A tryptophan on a short helix marks this site on the target, a UTRA domain-containing protein. Nearby lies a β-sheet whose edge strand offers backbone hydrogen bonds to a partner, here a 66-residue minibinder.

Target sequence: MAEKQRRNDSIAYATARDPGQPDAWTAESQGRGSQRLTEVSEVAPPQEVATALAMTPDEKAVVRRRAVLLNDDVIELADSYYPLSVARGTALAEKRKIKGGAPTLLASLGYRATRLVEDVELREAHEAECAALALPAGSNVLTLLRATAGEDGTPYEVQFMVMKAPRRLHYEIEVD

Starting binder: MELQVKVKFTDASEEELEAAVEFLMQRMLAQYGRDPENREEAREAAERIRAAYEEYLAERRRRREQ

Folding the sequences together gives this model.
Amino acid sequence: MAEKQRRNDSIAYATARDPGQPDAWTAESQGRGSQRLTEVSEVAPPQEVATALAMTPDEKAVVRRRAVLLNDDVIELADSYYPLSVARGTALAEKRKIKGGAPTLLASLGYRATRLVEDVELREAHEAECAALALPAGSNVLTLLRATAGEDGTPYEVQFMVMKAPRRLHYEIEVD
Amino acid sequence: MELQVKVKFTDASEEELEAAVEFLMQRMLAQYGRDPENREEAREAAERIRAAYEEYLAERRRRREQ
Repeated sequence: MAEKQRRNDSIAYATARDPGQPDAWTAESQGRGSQRLTEVSEVAPPQEVATALAMTPDEKAVVRRRAVLLNDDVIELADSYYPLSVARGTALAEKRKIKGGAPTLLASLGYRATRLVEDVELREAHEAECAALALPAGSNVLTLLRATAGEDGTPYEVQFMVMKAPRRLHYEIEVD
Repeated sequence: MELQVKVKFTDASEEELEAAVEFLMQRMLAQYGRDPENREEAREAAERIRAAYEEYLAERRRRREQ
């Protein structure tokens, strides 16, 4: 009880958000958030990602796929896409955690965010999303597609996140 | 830095929509508003999310009345 209250206070105090983290605000306040890097590969990106990166359908990107967990529960799927011209030969293309985080690495490569566009949708989950998030068929998810562009207006990163739909009850439970 | 947010909703219960809007607004402020250089833009983005929600509900009401 006193330890639980102190842990919550310490987590809230210690959870100043770092750039580039997924929306782990709620998970970190509970001290049980984690991420698992599940894939790094070269892919033909989905059409909506290719459009957001200003790429043709024949162009490829590096994708970094992560699962965000709260305790042992997967609460978010997060994919980050980079054109090959950005990622090839860099740590972005390696299947391992990026030391210092992706934003710092991107800045060192000359890619600094000057414009962000976020497209947000509350929609019914696809079959694969239900499976990955352990949701019943017909469940809703919240999706966020974030395109980041540098000084020349060229997009260099698209993040696509699929989150379990939020519920008010989660915030009330955290107070206990 | 320039931040643009577009929000699209489909049929969902008003409870789900309200929870999603509240989450998105809080996330916007928490993620971008902690930096003083982005705070006003983050606040404006959060207000656009609320406006998009209200417009969506008004449009949904019109469709259901037809």

The binder's first strand pairs with target residues T114 to V120, while its first helix lies across the sheet and reaches the tryptophan, W25. Each step mutates the parent, the best design so far. All structures and outcomes here are computed predictions, and none has been measured experimentally.

We begin with E2→L, F23→Q and R34→N, and the predicted outcome for target engagement is a loss. Binder L2 keeps the strand pairing but gives up the salt bridge to target R115. On the helix, F23 rests against target D23, L142, M163 and P166, whereas glutamine retains only L142 and P166. Position 34 has no steady contact either way. The lost charge pair or the lost ring could be responsible.

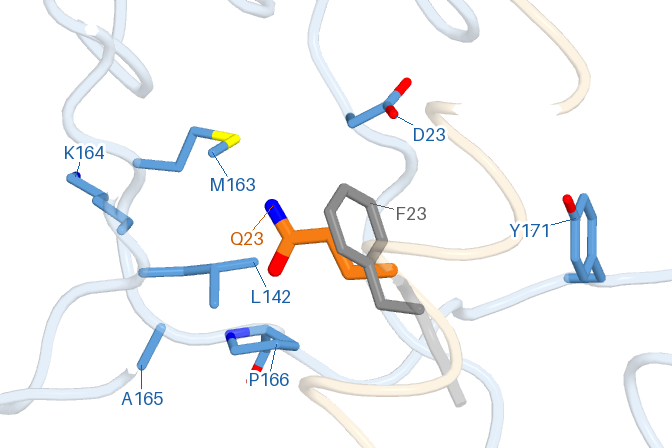
F23→Q near target D23, L142, M163 and P166, with the old side chain gray, the new one orange and target residues blue. The close-ups each come from a single predicted structure, whose polar contacts are dashed; the discussion ignores those that don't recur across predictions.

With K6→N in place, the binder is predicted to outperform the parent. This strand position still pairs with the backbone of target E118 and V120, but where lysine merely leans on target D119, asparagine hydrogen-bonds to it. The shorter amide probably fits the spacing better. We carry N6 forward.

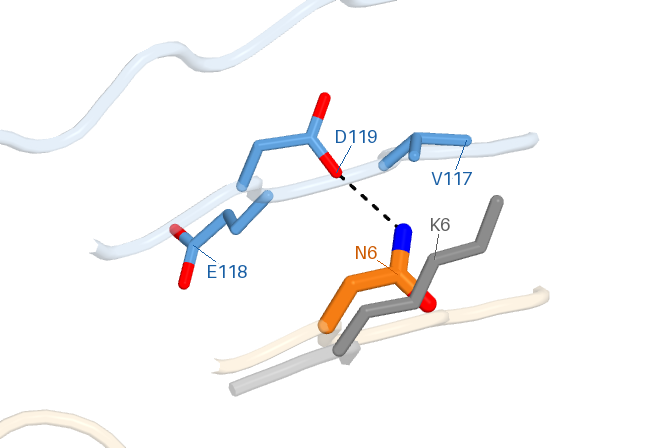
K6→N beside target V117, E118 and D119, with the old binder laid onto the new pose.

After M1→W, the binder is expected to show a large loss in affinity. The terminal methionine nestles against target A113, T114 and L116; tryptophan loses A113, and the binder shifts. A rigid ring may be harder to accommodate here than a flexible chain.

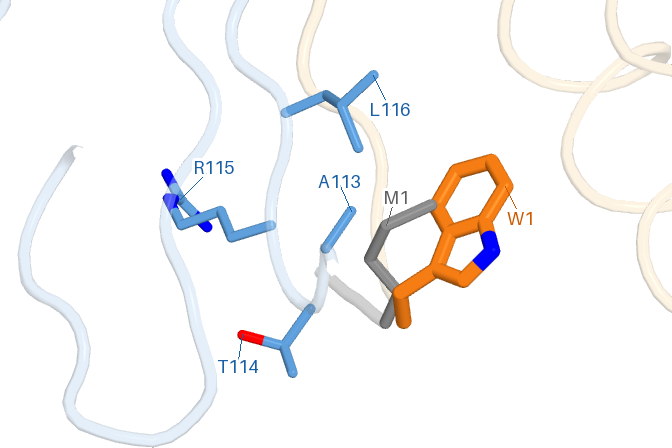
M1→W beside target A113, T114, R115 and L116.

The next mutation is T10→I, and predicted binding declines. In the loop after the binder's strand, threonine hydrogen-bonds to the backbone of target L122. Isoleucine, lacking the hydroxyl, instead presses against L122 and R123 in an altered pose. This suggests that a polar side chain serves the loop better.

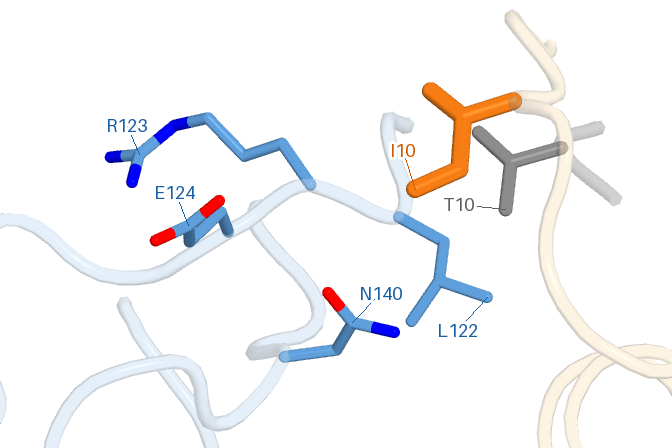
T10→I among target L122, R123, E124 and N140.

Compared with the parent, the binder carrying K8→Y and E16→Q shows a large loss of modelled affinity. On the strand, Y8 keeps the pairing with target V120 and lies against D119 and E121, but lysine's salt bridge to E121 disappears and the binder moves. Helix residue 16 hydrogen-bonds to target N140 in both forms. The contacts point toward position 8, although neither mutation is tested alone.

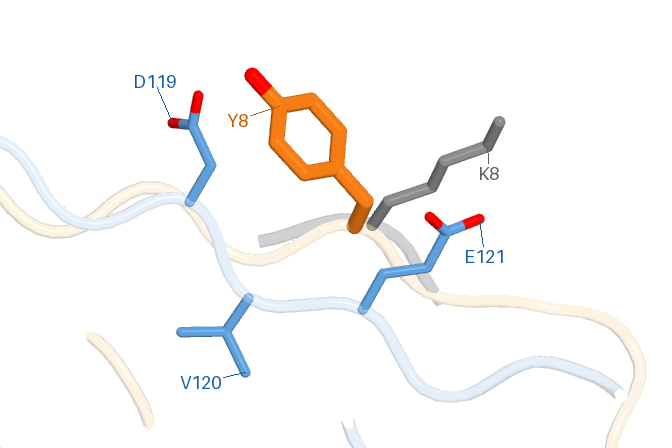
K8→Y opposite target D119, V120 and E121.

For the variant Y32→P, computed affinity falls far below the parent's. The binder's tyrosine touches target L116 and E118 and hydrogen-bonds to E118 and R146. Proline holds no steady contact, and neighbouring Q31 also loses its bond to R146. Having no backbone NH, proline may distort the helix as well as remove a polar group.

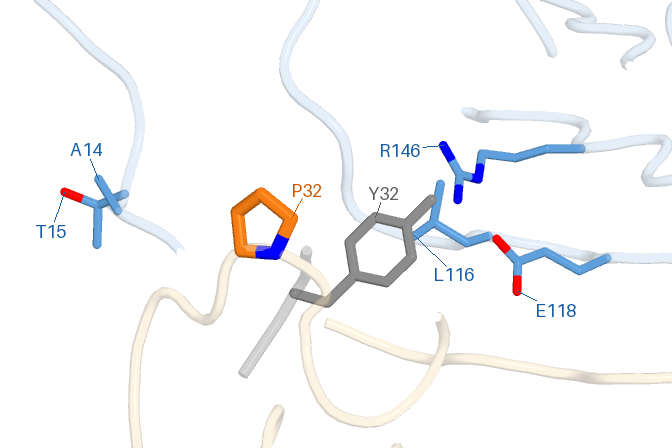
Y32→P near target L116, E118 and R146.

The predicted outcome of M1→F, E16→K and L24→I for target engagement is a large loss. Binder F1 retains only target L116, and K16 grazes L122 and N140 without glutamate's hydrogen bond to N140. On the helix, I24 still meets target V120 and L142, as leucine does. The pose changes, and we cannot apportion the cost.

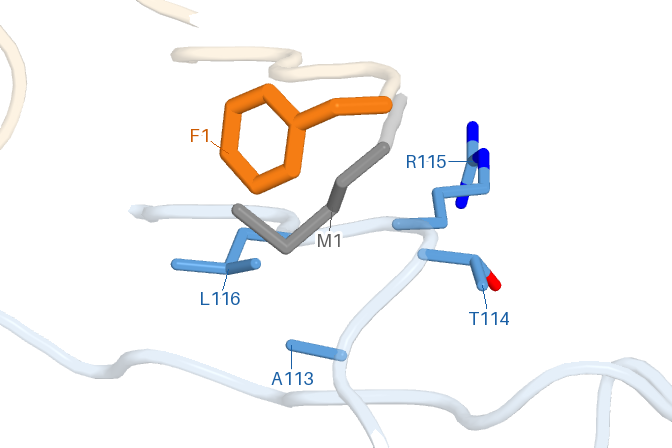
M1→F alongside target A113, T114, R115 and L116.

With L17→V and L24→P in place, the binder is expected to underperform the parent by a wide margin. Position 17 loses only a glancing contact with target L122. Binder L24 sits against the hydrophobic target residues V120 and L142, whereas proline just skims the sheet. A mid-helix proline plausibly disturbs its neighbours too: binder F23 leaves target P166, and Y32 loses its hydrogen bond to E118.

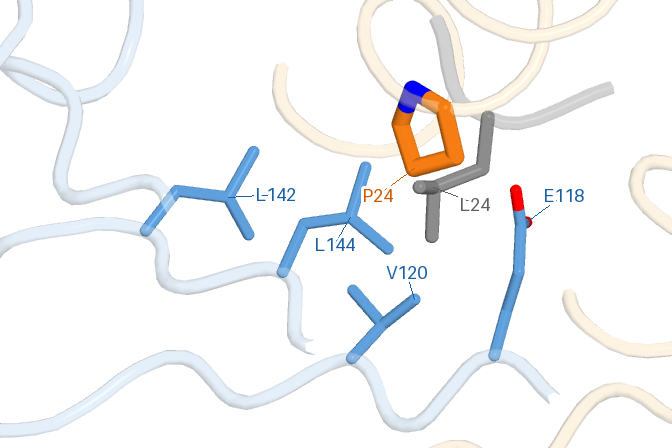
L24→P near target E118, V120, L142 and L144.

After E22→Q and R27→D, the binder shows a large predicted loss in affinity. Helix residue 22 gives up a faint contact with target R168. Binder R27 lies near the like-charged target R146, so aspartate might seem attractive, yet it only brushes L144 and R146. The pose shifts, and binder Q31 loses its bond to R146. Aspartate may be too short to form a useful pair.

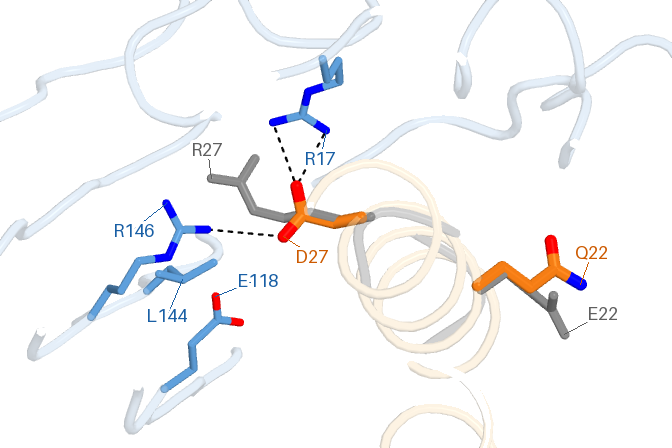
R27→D and E22→Q with target R17, E118, L144 and R146, the old binder laid onto the new pose.

Now the binder receives T10→N, Y32→H and E41→A, and predicted binding improves. N10 trades threonine's bond to the target L122 backbone for packing against L122 and a hydrogen bond to N140. H32 keeps the hydrogen bond to target E118 while shedding tyrosine's other contacts. Position 41, on the second helix, has no steady target contact before or after. As the binder resettles, its L3, V7 and A20 gain packing, so no single mutation can be credited. We keep all three.

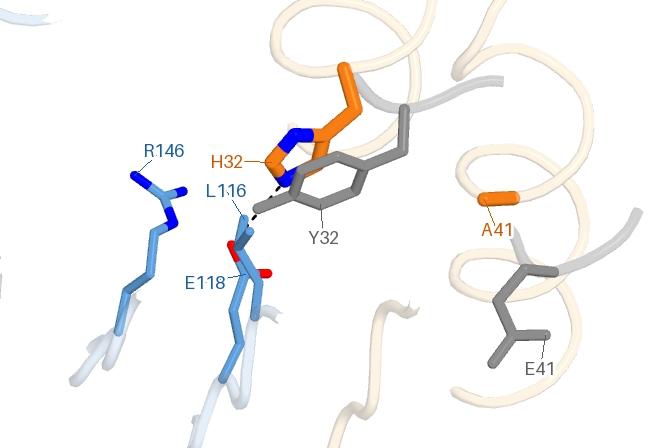
Y32→H and E41→A, shown with target L116, E118 and R146.

Against this new parent, the binder carrying F9→L shows essentially no change in computed affinity. Either loop side chain makes only light contact with target L122. Gains and losses elsewhere may offset each other, and F9 stays.

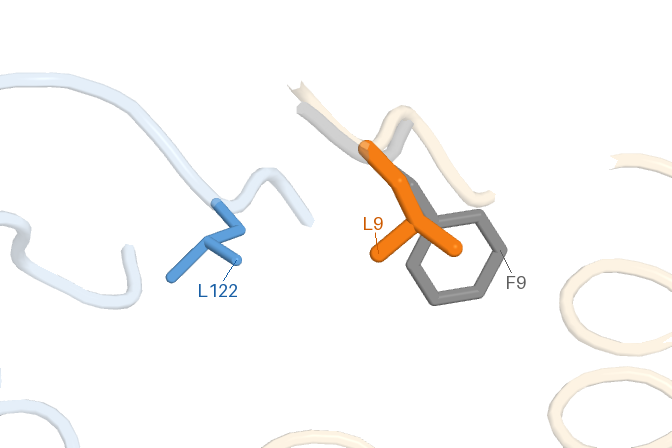
F9→L beside target L122.

For the variant with F9→K, E15→S and A30→S, predicted affinity drops sharply. In the parent, F9 and E15 lightly touch target L122 and R168, respectively, while helix residue A30 sits against target W25 and hydrogen-bonds to it through the backbone. The variant cannot be placed reliably on the target, so contacts cannot explain the result.

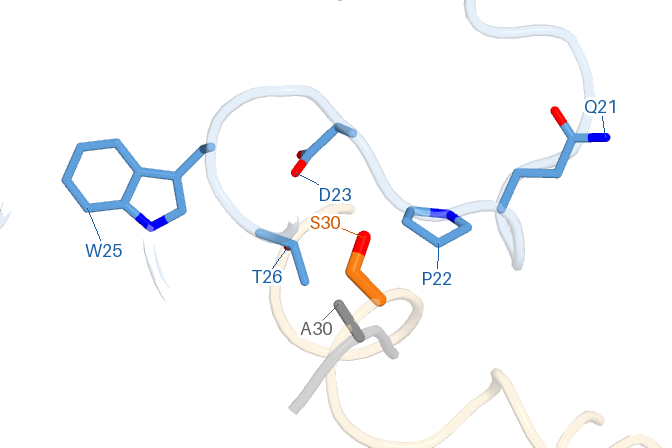
A30→S near target P22, D23, W25 and T26.

The modelled outcome of Q4→E and Q31→E for target engagement is an improvement. On the strand, position 4 turns its hydrogen bond with target R115 into a salt bridge. On the helix, position 31 does the same with target R146 and adds a hydrogen bond to W25. Glutamate has nearly glutamine's shape, so it probably adds charge complementarity without disturbing the fit. Both mutations join the parent, their separate contributions unknown.

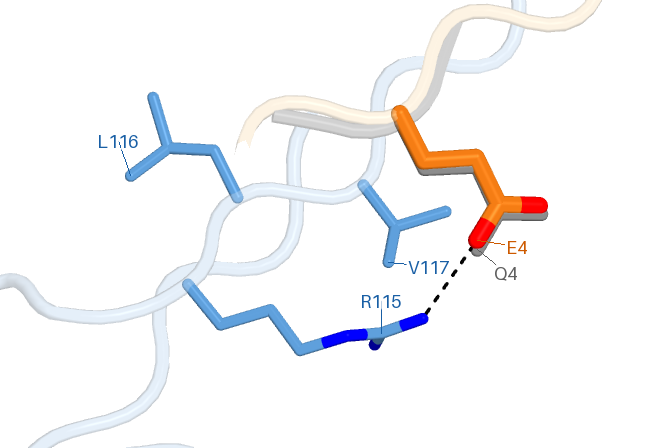
Q4→E opposite target R115, L116 and V117.

With L17→I, E22→D and R34→I in place, the binder is predicted to fall far short of the parent. Position 17 remains marginal at target L122. In this parent, E22 forms a salt bridge with target R168 and R34 lies against W25; neither replacement keeps a steady contact. Both are shorter, suggesting that reach matters even when charge is preserved, as in D22.

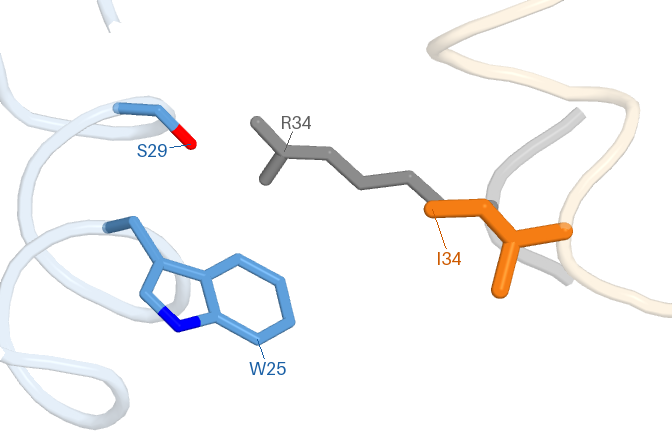
R34→I near target W25 and S29.

After M1→W and M28→Q, the binder is expected to lose affinity relative to the parent. Here M1 touches only target L116, and tryptophan adds A113 and T114. Helix residue 28 exchanges packing against target E118 for a hydrogen bond. The binder moves, and its E2 no longer packs against R115. The added contacts do not explain the decline, though it agrees with the earlier result for tryptophan alone.

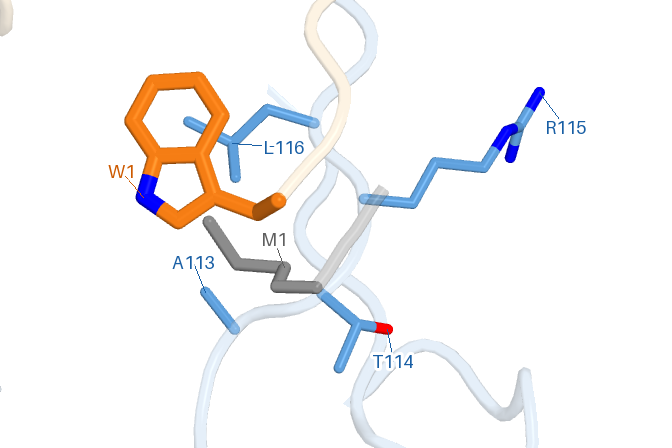
M1→W with target A113, T114, R115 and L116.

The best design therefore carries Q4→E, K6→N, T10→N, Q31→E, Y32→H and E41→A. It is predicted to bind far better than the starting binder, and its interface is modelled with confidence.

Final binder: MELEVNVKFNDASEEELEAAVEFLMQRMLAEHGRDPENREAAREAAERIRAAYEEYLAERRRRREQ

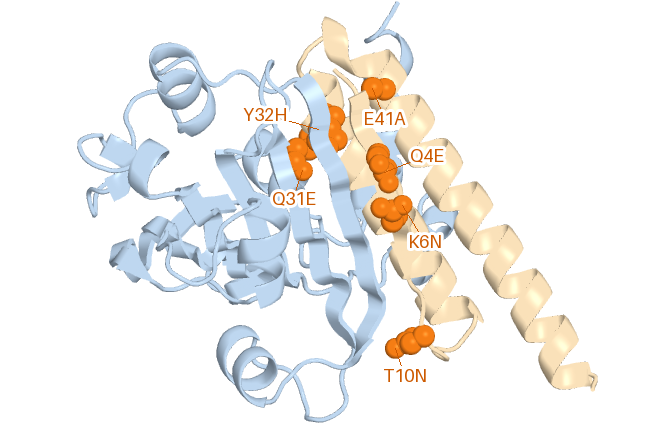
The final complex, with the target pale blue, the binder pale orange and side chains that differ from the start as orange spheres.

For this target, the predictions favor a binder strand paired along T114 to L122, with a helix covering the adjoining sheet. Glutamates at binder positions 2, 4, 22 and 31 meet the target arginines R115, R168 and R146. Polar side chains at 6, 10, 16 and 32 hydrogen-bond to target D119, N140 and E118. Hydrophobic F23 and L24 cover the target patch around V120, L142 and M163, while binder R27, E31 and R34 gather around W25. Among the gains, only N6 is isolated by a single mutation.

The predictions also favor keeping the binder's flexible M1 and its K8. They argue against aromatic rings at position 1, isoleucine at 10 and proline in the contacting helix. Less certainly, since those mutations come in groups, they disfavor shorter side chains at 22, 27 and 34.